User: The target is a Streptomyces type II toxin-antitoxin toxin of the RelE/ParE family: MTLTPHFTPAARHHLGSLPRPSAMRVLAALTAVAEDPSAPHPDTVNIGTTPGLFRLRVEGQRLACLVRGGELLVLAARAADRR

The starting binder is a nanobody: QVQLQESGGGLVQAGGSLRLSCTTSGRISSDYDLSWFRQAPGEEREFVGAIRLSDGKTYYADSVKGRFTISRDNAKNTFYLQMNSLKTEDTAVYYCAARGGIVSPSSTGRTYWGQGTQVTVSS

Where do they meet?

Model: Mainly along the target's loops and short strands from Asp36 to Phe54. The nanobody's CDR1 and CDR2 surround target Pro40, while CDR3 hydrogen-bonds to target Thr44 and Asn46 and covers Phe54 and Val67. Numbering is sequential along each chain, without an antibody scheme. All structures and effects on binding here are computed, not measured.

User: What does the first trial, G101R in CDR3, do?

Model: It is predicted to be harmful. Binder Gly101 only grazes target Asn46, and the arginine version has no reliable placement, so the contacts leave the cause open.

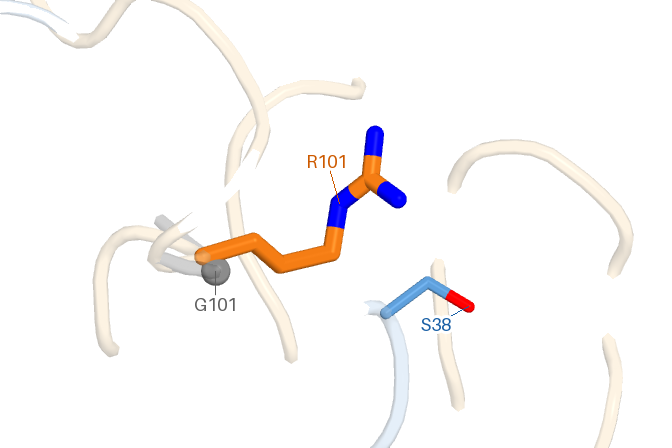
G101R beside target Ser38, with the old side chain gray, the new one orange and target residues blue. Throughout, dashed lines are the polar contacts of just the one model drawn; the text goes by what most predictions agree on, which may be fewer bonds.

User: And R99N, in the same loop?

Model: The modelled interaction gets much weaker. Binder Arg99 hydrogen-bonds to target Thr44 and the backbones of His41 and Thr44. With asparagine, no dependable complex emerges, perhaps because it is too short to reach those partners.

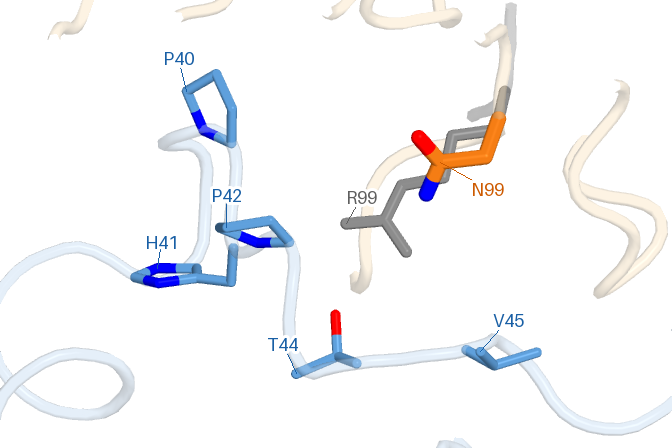
R99N near target Pro40, His41 and Thr44.

User: What about G101Y?

Model: It underperforms badly in silico. Tyrosine replaces a flexible glycine that brushes target Asn46, and the binding arrangement becomes uncertain. The ring may suit this stretch of CDR3 poorly.

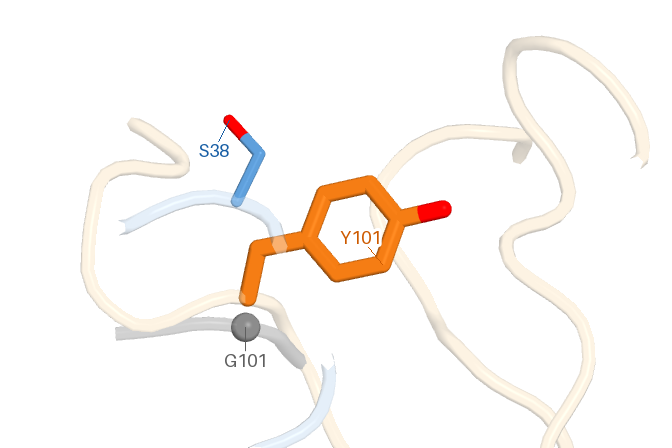
G101Y beside target Ser38.

User: How do G101N, I102Y and S107L fare together?

Model: They are predicted to be very harmful. Beside Gly101, binder Ile102 rests against target Pro37 and Phe54 and pairs backbones with Gly52, while binder Ser107 hydrogen-bonds to target Asn46. Leucine lacks serine's hydroxyl and tyrosine adds bulk, but the variant has no trustworthy pose, and this trial cannot apportion blame.

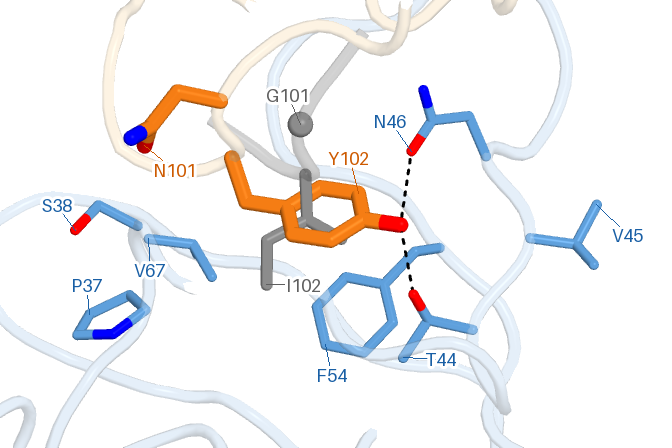
I102Y and G101N near target Pro37, Asn46 and Phe54.

User: And A50N, G100Y and G109R?

Model: The modelled interaction becomes far weaker. Ala50 in CDR2 touches target Pro40, and the backbones of binder Gly100 and Gly109 hydrogen-bond to target Asn46 and Gly48, respectively. Larger residues might crowd these close approaches, though no convincing structure shows which edit matters. The starting design remains the reference, meaning the best so far.

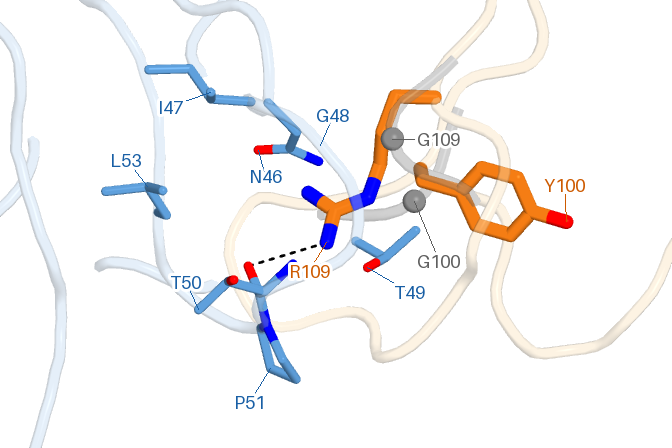
G109R and G100Y near target Asn46, Gly48 and Thr49.

User: What happens with D33I in CDR1?

Model: It is predicted to be helpful and becomes the reference. Both side chains lie against target Pro40, but nonpolar isoleucine probably suits the proline ring better than a charged carboxylate does. Meanwhile, binder Arg99 gains a hydrogen bond to target Asn46 and loses its bond to the His41 backbone.

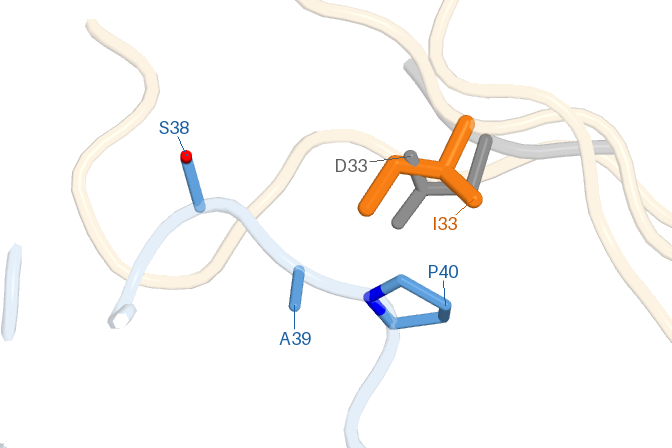
D33I beside target Ser38, Ala39 and Pro40.

User: On that reference, what does I102T do?

Model: It underperforms by a wide margin in silico. Binder Ile102 now nestles among target His41, Thr44, Gly52 and Phe54. Threonine gives no reliable pose; being smaller and polar, it may fill this partly hydrophobic recess poorly.

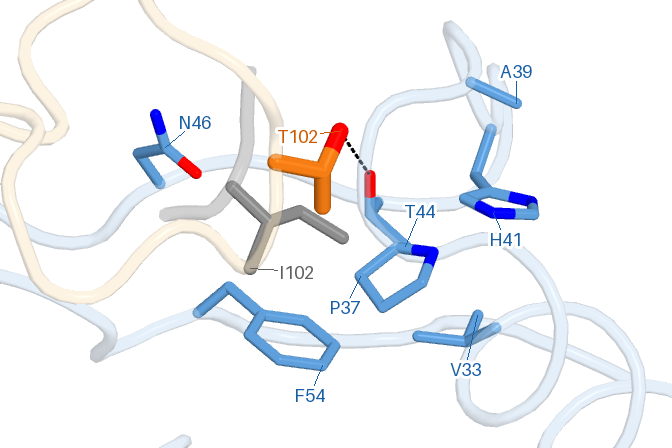
I102T among target His41, Thr44 and Phe54.

User: And next door, V103Q?

Model: The modelled interaction gets much stronger, so the edit joins D33I in the reference. Glutamine leans on target Val67 as valine does, and binder Ile102 loses contact with target Thr44. A longer side chain might pack while keeping its polar tip in water, but the contacts do not explain so large a gain.

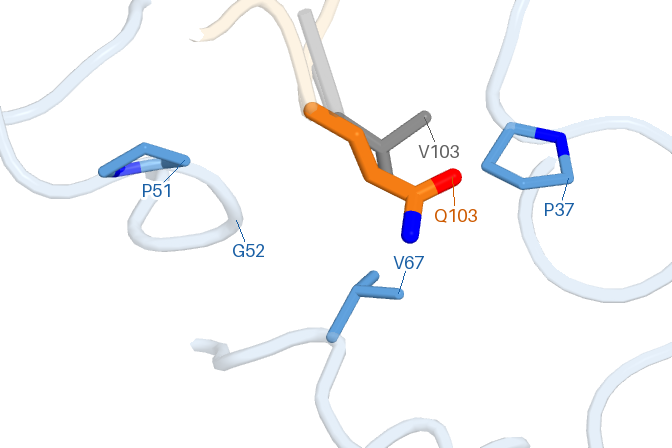
V103Q near target Pro37, Pro51, Gly52 and Val67.

User: What about D31N in CDR1?

Model: It is predicted to be harmful. Neither residue holds a steady target contact, so removing the charge presumably acts indirectly. Binder Gly101 and Ser107 lose hydrogen bonds to target Asn46, and binder Ile102 trades packing against target Gly52 for Thr44.

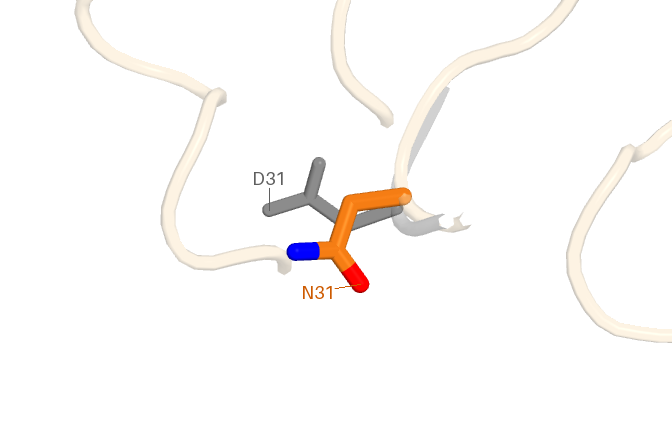
D31N, with no target residue close enough to draw.

User: How about L53W, G101R and R110K together?

Model: They are predicted to be harmless, performing about like the reference, which stays. Binder Arg101 keeps glycine's backbone bond to target Asn46 and adds contact with Ser38. Binder positions 53 in CDR2 and 110 in CDR3 have no lasting target contact before or after. Target Gly52 loses its packing and backbone bond with binder Ile102 but meets Gln103, and binder Phe47 leaves target Pro40. Gains and losses may cancel.

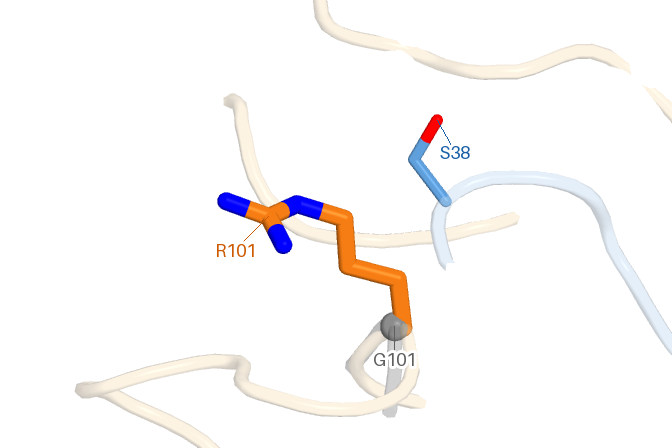
G101R beside target Ser38.

User: And L53W alone?

Model: It underperforms in silico. Neither leucine nor the bulkier tryptophan consistently touches the target, so the contacts offer no explanation.

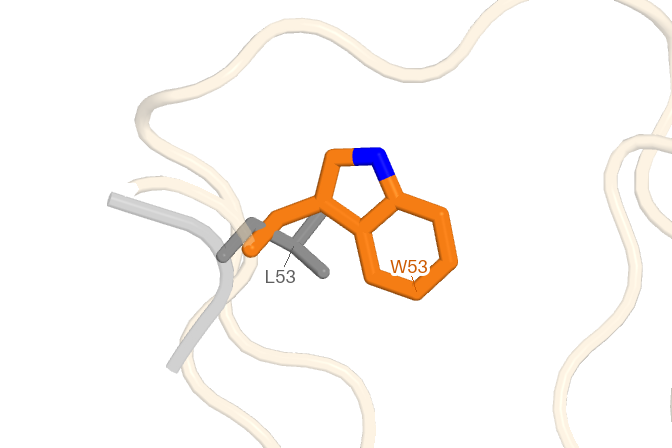
L53W, with no target residue near enough to show.

User: What does I102Y do by itself?

Model: The modelled interaction weakens sharply. Binder Ile102 fits against target His41, Gly52 and Phe54, with a backbone bond to Gly52. The tyrosine variant cannot be placed with confidence, suggesting that its large, polar-tipped ring does not fit there.

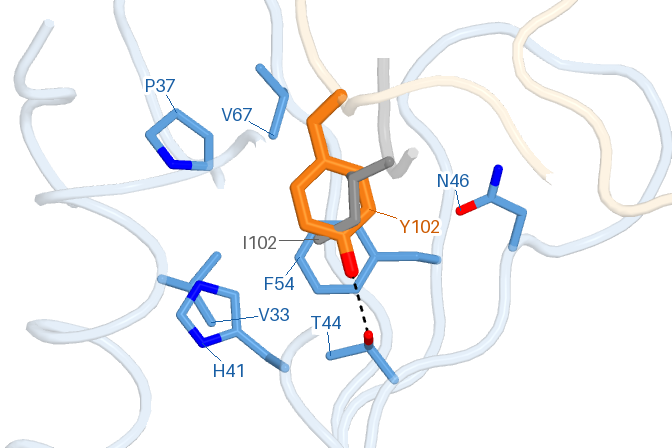
I102Y among target His41, Phe54 and Val67.

User: And A50L, R99G and S107N?

Model: This combination is predicted to be very harmful. In the reference, binder Ala50 touches target Pro40, binder Arg99 bonds to target His41, Thr44 and Asn46, and binder Ser107 also bonds to Asn46. The variant's arrangement is unresolved. Losing the arginine is a plausible cause, given R99N, but the other edits may contribute.

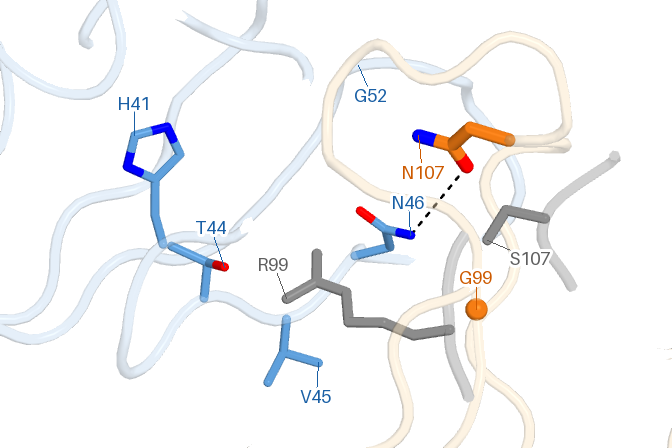
R99G and S107N near target His41, Thr44 and Asn46.

User: What about D31N, L53W and G101R together?

Model: The combination outperforms in silico, and all three edits enter the reference. Binder Arg101 reaches target Ser38 and retains the backbone bond to Asn46, while binder Asn31 and Trp53 make no steady contact. Binder Pro105 now settles against target Asn46, Thr49 and Pro51, although binder Phe47 leaves target Pro40 and binder Ser107 loses its bond to Asn46.

Each edit alone is predicted to be harmful, though G101R's solo trial uses the starting design. Together they may reseat CDR3, and none can take the credit separately.

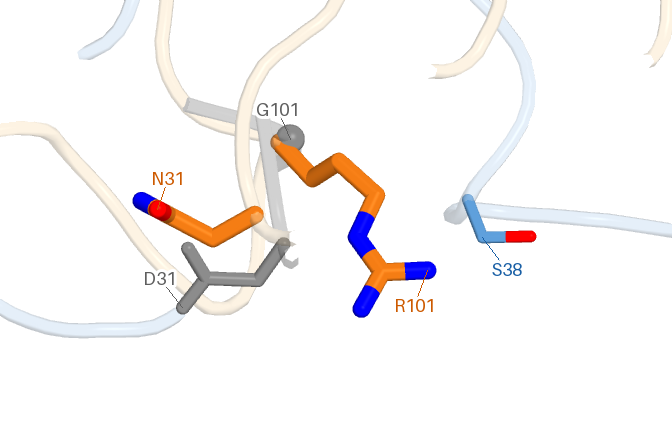
G101R and D31N, with target Ser38.

User: What does P105M do in CDR3?

Model: The modelled interaction gets far weaker. Methionine keeps proline's contact with target Pro51 but loses Asn46 and Thr49, and binder Arg101 loses its backbone bond to Asn46. Binder Ile102 gains contact with target Val67, and binder Gly109 a backbone bond to target Gly48, apparently without compensating. Proline's rigid ring may hold the loop in shape.

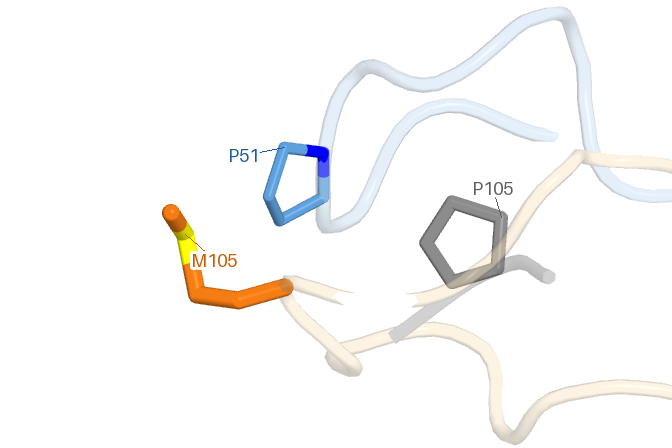
P105M beside target Pro51, with the old binder laid onto the new pose.

User: And I102V?

Model: It underperforms severely in silico. Binder Ile102 sits against target Gly52 and Phe54 and bonds to the Gly52 backbone, whereas valine yields no credible pose. Valine is also nonpolar and branched, just one carbon smaller, so exact fit seems to matter.

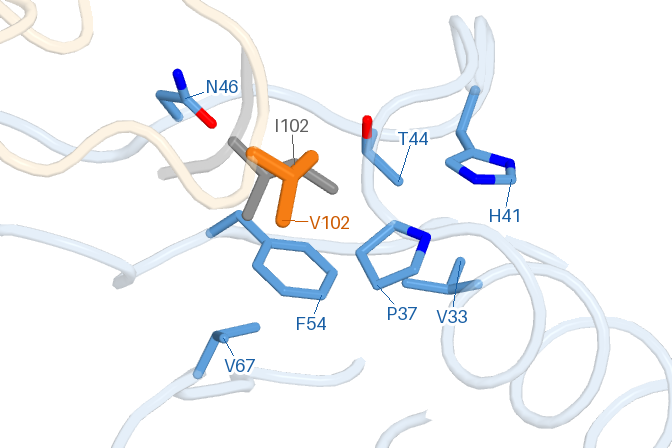
I102V among target Pro37, Phe54 and Val67.

User: Which design is best overall?

Model: The one carrying D31N, D33I, L53W, G101R and V103Q, whose modelled interaction is far stronger than the start's and whose interface is confidently predicted: QVQLQESGGGLVQAGGSLRLSCTTSGRISSNYILSWFRQAPGEEREFVGAIRWSDGKTYYADSVKGRFTISRDNAKNTFYLQMNSLKTEDTAVYYCAARGRIQSPSSTGRTYWGQGTQVTVSS

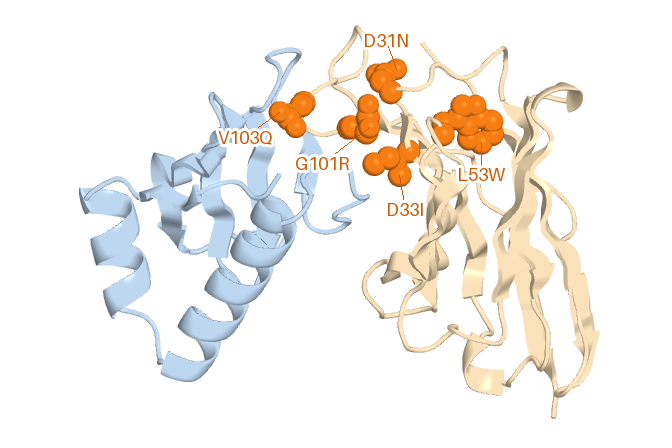
The whole final complex, target pale blue and binder pale orange, with side chains that differ from the start as orange spheres.

User: What does this target want from a binder?

Model: The predictions favor nonpolar cover for target Pro40, from binder Ile33, Ala50 and Tyr59, and a long hydrogen-bond donor, binder Arg99, reaching target Thr44, Asn46 and the nearby backbone. They also favor isoleucine at binder position 102 against target Gly52 and Phe54, glutamine at 103 against target Pro37 and Val67, and proline at 105 against target Asn46, Thr49 and Pro51. The backbones of binder Gly100 and Arg101 hold target Asn46 too.

Around this core, binder Phe37 and Phe47 cover target Pro42, and binder Arg52 and Glu44 form salt bridges with target Asp36 and Arg82, respectively, though no trial probes these positions.

The predictions argue against shortening binder Arg99, resizing Ile102, or putting methionine at 105 or tyrosine at 101. They favor D31N, L53W and G101R as a set, but not singly.